An asparagine on a strand of the target lies at the heart of this site, with a loop of valine and glycine close by and charged helices to the side. The target is a DUF2849 domain-containing protein from Alphaproteobacteria, and the binder is a 70-residue minibinder. Every structure and every effect on binding described here is computed, not measured.

Target sequence: MAAALTTKAILTANDVRNGDVVFWTEDQTWSLSIDDAAIGYGTEETDRLTEVGTLAEAANTVVGAYLVALKPEESNARTPVKLREVRRLAGPSIDFAQAA

Starting binder: SSEYEREQLRKFLKLAYNMEDIMEEARETDSPEEKAQLIKTLRKFMKVLENRFPHISVAKPKKELAELEQ

Predicted structure:
């Protein structure tokens, strides 16, 4: 009950070709921008997003498809609940990439 | 060329950094079921790294994954 009432999520993954963090959109495409992400509300919509992720992994388009929980704000803002997901949006720092 | 090698490394690192985030979550969870699912996801990332970047060493993420699987 409580999980269904608070469930607000988007589908994210990594593009297998280039490693980019990508988000599933209402246009049935993967976007680099979280602002384009399709938001699922409640159990039914989030289950459909999960299935999209499963199919995209089976098609070898993305890897690590999973749902990111969003804060239940009034706005259409797509603010992840977990700090790790906020950091993932920022990507590796330029210093990490150059040091490698 | 060195530009090609740098580009390949950037792609590799984007995936490897996401693996590190997943590994940290797996270390922190108290749920054996969640941990098992996270490890399954990490194995998928490892296969992608090995298949797409055969000339870049996976020794570090492989060691970390092995430690997590213990």
């Amino acid at each position: 009950m409580a999980a269904a009432l608070t469930t607000k999520a988007i589908l994210t993954a990594n593009d297998v070709r280039n490693g980019d963090v990508v988000f599933w959109t209402e246009d049935q495409t993967w976007s680099l921008s979280i602002d384009d992400a399709a938001i699922g509300y409640g159990t039914e919509e989030t289950d459909r997003l999960t299935e999209v992720g499963t199919l995209a992994e089976a098609a070898n388009t993305v890897v690590g498809a999973y749902l990111v929980a969003l804060k239940p704000e009034e706005s259409n803002a797509r603010t992840p609940v977990k700090l790790r997901e906020v950091r993932r949006l920022a990507g590796p720092s330029i210093d990490f990439a150059q040091a490698a | 060329s060195s530009e090609y090698e740098r580009e390949q490394l950037r792609k590799f690192l984007k995936l490897a950094y996401n693996m590190e985030d997943i590994m940290e979550e797996a270390r922190e969870t108290d749920s054996p079921e969640e941990k098992a699912q996270l490890i399954k996801t990490l194995r998928k990332f490892m296969k992608v790294l090995e298949n797409r970047f055969p000339h870049i060493s996976v020794a570090k993420p492989k060691k970390e994954l092995a430690e997590l699987e213990q």

At the outset, L15 and N18 on the binder's first helix, and F45 on its second, lie against that asparagine, target N14. Binder K14, E25 and K44 form salt bridges with target D20, K82 and E57, respectively. All replacements are in the binder, and each mutant is compared with the current lead, initially this design.

Q: What follows from N to T at position 18, E to D at position 28 and V to L at position 48?

A: The mutant is predicted to be strongly deleterious. Binder N18 had hydrogen-bonded to target R88, V48 had rested on target V63, and E28 had grazed target R84. No reliable pose emerges, so the responsible replacement is unknown.

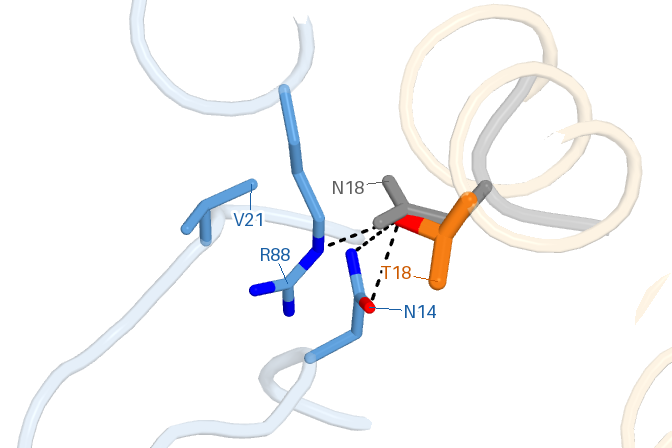
N to T at position 18 near target N14, V21 and R88, with the old side chain gray, the new one orange and target residues blue. Throughout, dashed lines are the polar contacts of just the one model drawn; the discussion ignores those that don't recur across predictions.

Q: How about N to S at position 18, with E to Y at position 20?

A: This pair is predicted to be beneficial and becomes the current lead. Serine keeps the hydrogen bond to target R88 and adds one to target N14, suggesting that a small hydroxyl suits this polar spot. Position 20 has no stable contact before or after, while binder E24 gains a salt bridge to target R87. The credit cannot be divided.

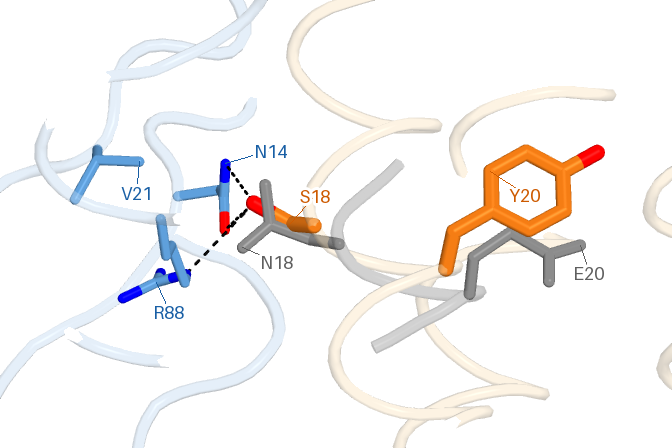
N to S at position 18 and E to Y at position 20, with target N14, V21 and R88.

Q: Suppose we make K to H at position 11 and K to L at position 44?

A: The effect is predicted to be deleterious. Histidine lies against target N18 as lysine did. On the second helix, however, leucine only brushes target E57 and V63, and losing the salt bridge to E57 is a plausible cost.

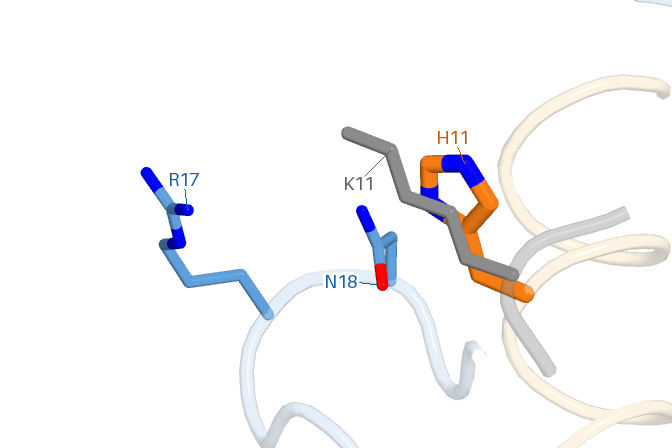
K to H at position 11, beside target R17 and N18.

Q: What do F to K at position 45 and V to Q at position 48 do?

A: Together they are predicted to be severely deleterious. Binder F45 had covered target N14, V63 and G64, with V48 also on V63. The mutant has no dependable pose, perhaps because flexible polar chains cover this patch poorly.

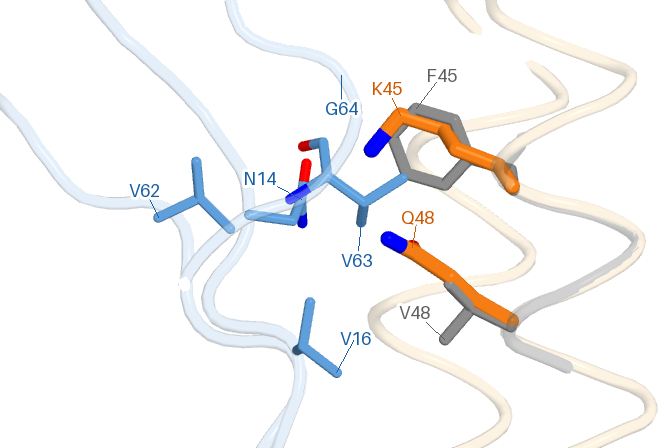
F to K at position 45 and V to Q at position 48, overlaid on the lead's pose with target N14, V16, V63 and G64.

Q: And Y to F at position 17, with K to Y at position 44?

A: This too is predicted to be strongly deleterious. Phenylalanine lacks the hydroxyl for binder Y17's hydrogen bond to the backbone of target G91, and tyrosine lacks the charge to pair with target E57. With no trustworthy pose, neither loss can be singled out.

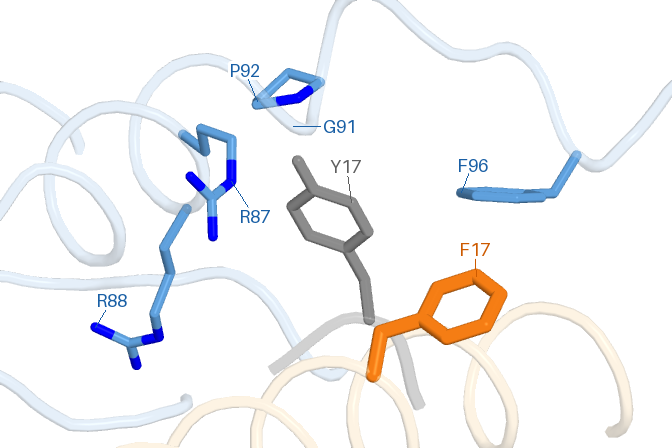
Y to F at position 17, near target G91, P92 and F96.

Q: What comes of R to Q at position 10, K to Q at position 14 and Y to M at position 17?

A: The trio is predicted to be highly deleterious, and its placement is uncertain. In the lead, these first-helix residues touch target F96, D20 and G91, respectively. Glutamine cannot reproduce the salt bridge to D20, which may be part of the cause.

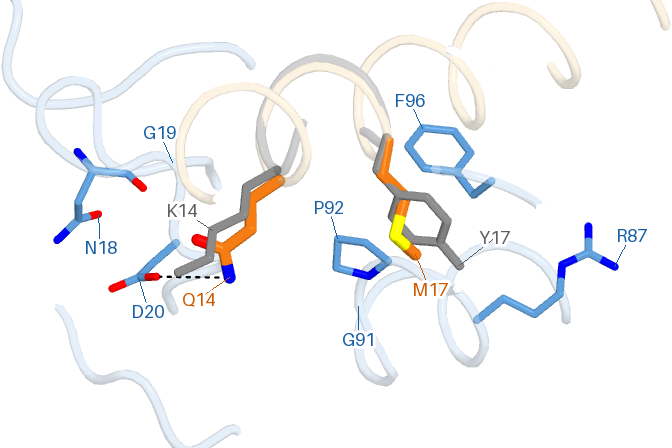
K to Q at position 14 and Y to M at position 17, with target D20, G91 and P92.

Q: How does L to I at position 15 fare with K to L at position 44?

A: The combination is predicted to be strongly deleterious. Isoleucine keeps leucine's contact with target G19 but loses target N14. The bridges to target E57 and R87 go too, although binder D21 and E24 now touch target R88 and R84. The earlier mutant with L44 fell less far, hinting that branching near the backbone fits position 15 poorly.

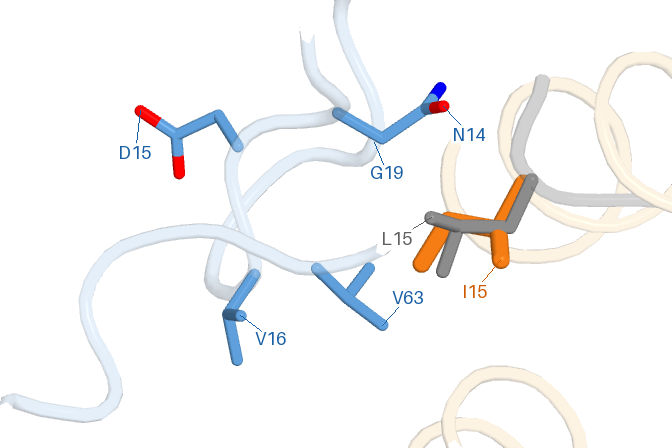
L to I at position 15, near target N14 and G19.

Q: What about R to Q at position 10 and F to V at position 45?

A: The result is predicted to be severely deleterious, with no credible pose. Binder R10 had rested on target F96, and valine is probably too short to span target N14, V63 and G64 as the ring did. Either change could matter.

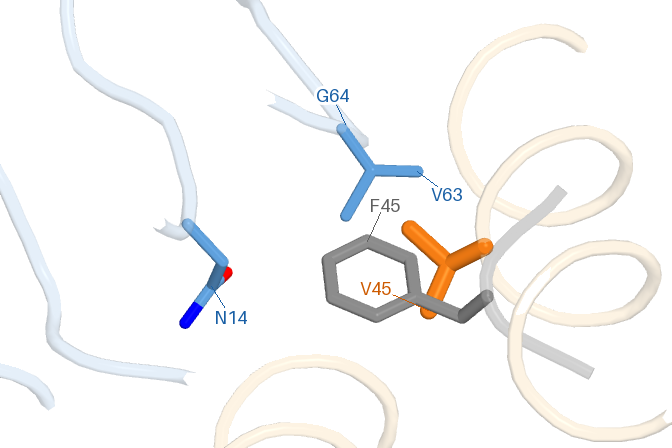
F to V at position 45, with target N14, V63 and G64.

Q: Where do R to K at position 52 and I to Y at position 56 take us?

A: They are predicted to be deleterious. Lysine still touches target V16 but lacks arginine's hydrogen bond to the backbone of target R17, so charge alone may not suffice. Position 56, in a loop, makes no lasting contact either way.

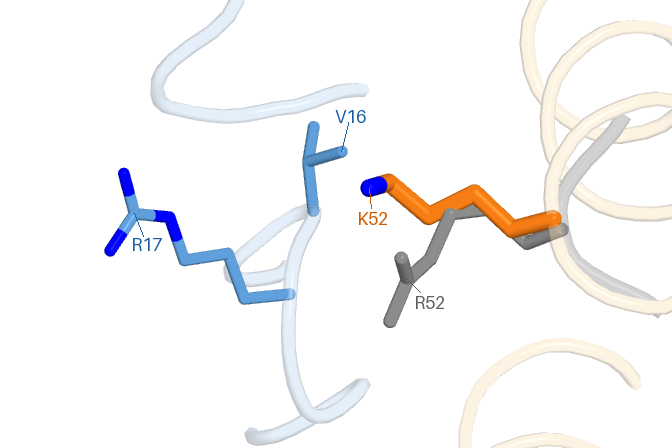
R to K at position 52, beside target V16 and R17.

Q: What happens with L to G at position 13 and Y to A at position 17?

A: The mutant is predicted to be beneficial and takes over as the current lead. Binder L13 had touched target F96, and Y17 target G91 and P92; neither small successor holds a contact. The pose shifts, bringing binder D21 against target R88 and breaking the bridge to target R87. The contacts do not readily explain the gain, though less bulk may let the helix settle differently. Y17's hydrogen bond is evidently dispensable here.

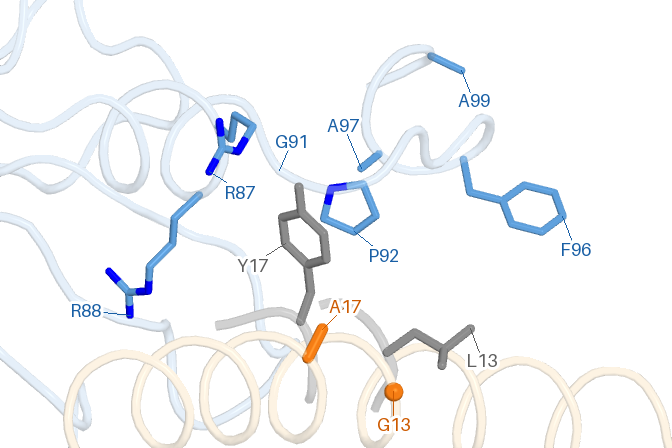
L to G at position 13 and Y to A at position 17, with target G91, P92 and F96.

Q: What if we combine R to N at position 10, K to P at position 11 and F to W at position 45?

A: This set is predicted to be strongly deleterious. Position 10 stays clear of the target, proline still meets target N18, and tryptophan covers the same patch as phenylalanine, while binder R52 loses target R17. Such modest contact changes explain little; proline may disturb the first helix, or tryptophan may be too bulky.

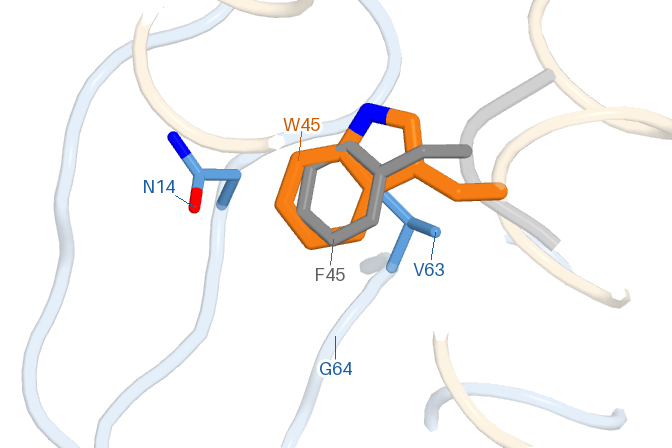
F to W at position 45, against target N14, V63 and G64.

Q: What is the effect of K to S at position 14 and E to W at position 28?

A: It is predicted to be highly deleterious. Serine still touches target G19 but gives up the salt bridge to target D20. Binder E28 had been paired with target R84, whereas tryptophan finds no steady partner. Lost charge pairing is the likely explanation.

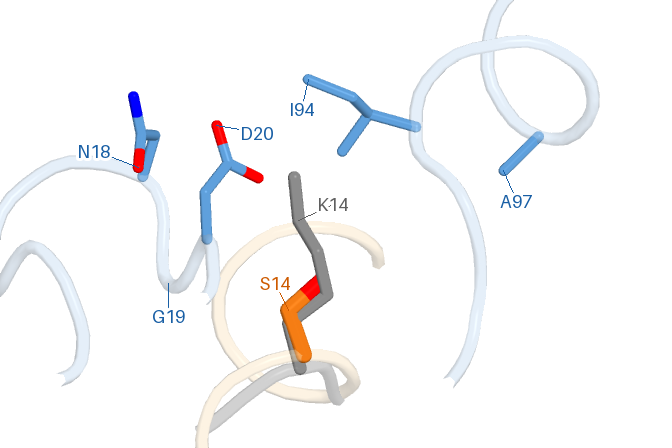
K to S at position 14, near target G19 and D20.

Q: And L to V at position 15, with R to N at position 52?

A: These are predicted to be severely deleterious, leaving no reliable pose. Binder L15 had reached target N14 and G19, and R52 target V16 and R17. Both replacements are shorter and may fail to reach.

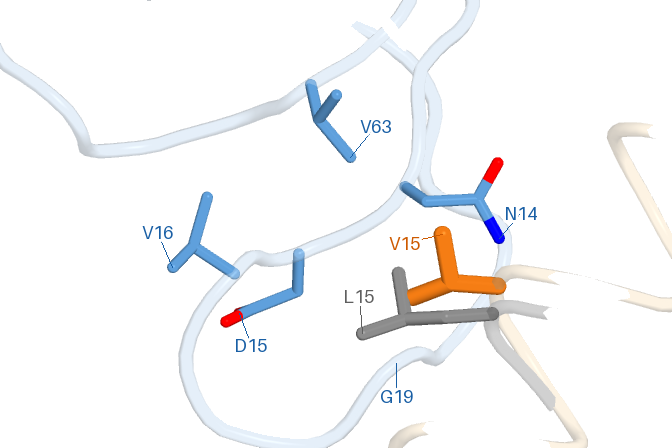
L to V at position 15, with target N14, V16 and G19.

Q: How do E to Q at position 28 and F to W at position 45 behave?

A: The pair is predicted to be strongly deleterious, and the binder cannot be placed with confidence. Glutamine removes the charge facing target R84, and tryptophan enlarges the ring over target V63 and G64. Both mutants carrying W45 fare badly, though neither isolates it.

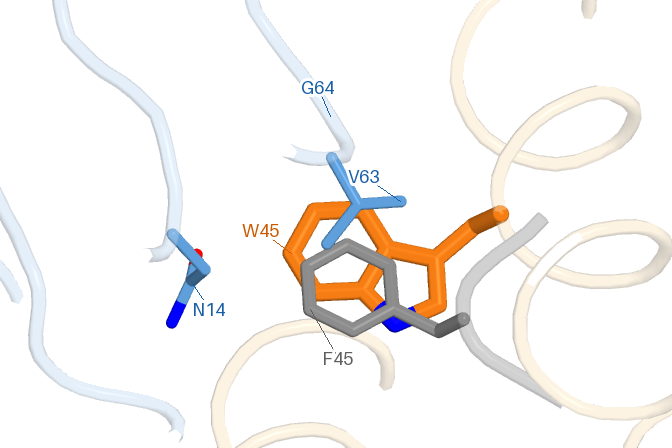
F to W at position 45, near target N14, V63 and G64.

Q: What does R to I at position 6 do alongside R to K at position 52?

A: The mutant is predicted to be deleterious. Position 6 has no regular target contact in either form. Lysine again keeps target V16 and loses target R17, and the repetition points toward a preference for arginine.

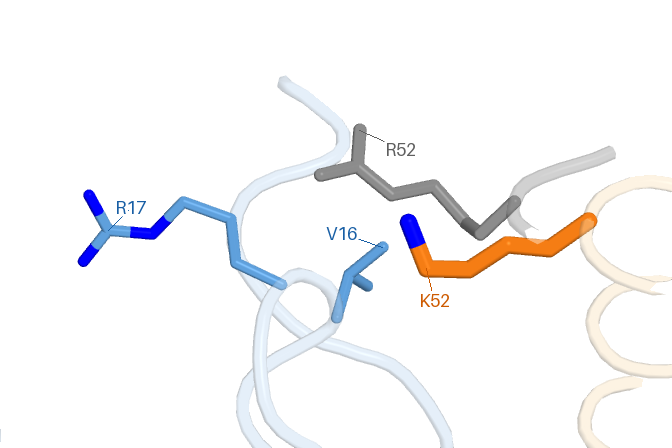
R to K at position 52, with target V16 and R17.

Q: What results from L to R at position 9, F to Y at position 45 and E to L at position 50?

A: This combination is predicted to be beneficial and becomes the current lead. Tyrosine preserves the ring's packing and adds hydrogen bonds to target N14 and the backbone of target V63. Position 9 goes from no steady contact to grazing target A97, and position 50 stays off the target. The new hydroxyl is the likeliest contributor, but it is not tested alone.

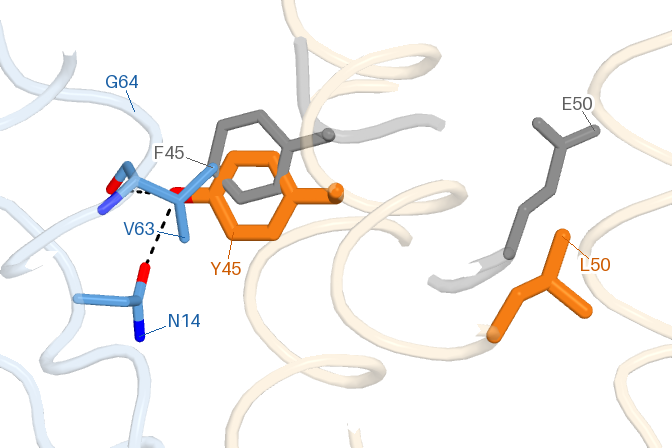
F to Y at position 45 and E to L at position 50, with target N14, V63 and G64.

This mutant is the best overall, predicted to be far better than the start and modelled with a confident interface. It carries forward R9, G13, A17, S18, Y20, Y45 and L50.

Final binder: SSEYEREQRRKFGKLAASMYDIMEEARETDSPEEKAQLIKTLRKYMKVLLNRFPHISVAKPKKELAELEQ

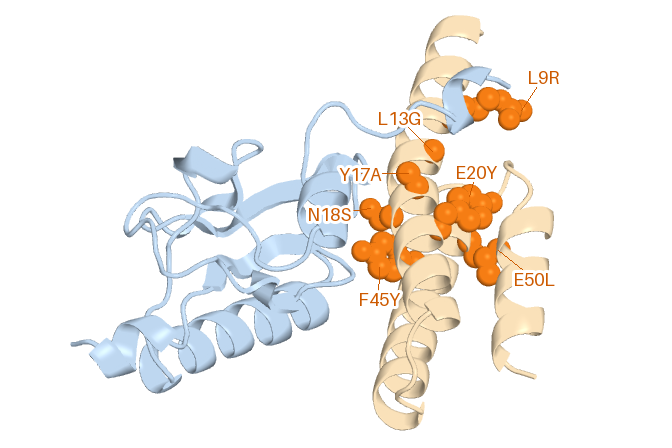
The final complex, with the target pale blue, the binder pale orange and side chains that differ from the start as orange spheres.

What, then, does this target want? The predictions favor surrounding target N14 with leucine at binder position 15, serine at 18 and tyrosine at 45, combining close packing with hydrogen bonds. Beside these, binder V48 covers target V16 and V63, and R52 reaches target V16 and R17, despite the latter's like charge. Binder K14, E28 and K44 supply opposite charges to target D20, R84 and E57. Small residues at 13 and 17 are favored as a pair, and binder Y20 ends up against target F96.

Since all replacements come in groups, the cautions are inferences. The predictions disfavor removing those salt bridges, branching near the backbone at 15, shortening the arginine at 52, and putting lysine, valine or tryptophan at 45.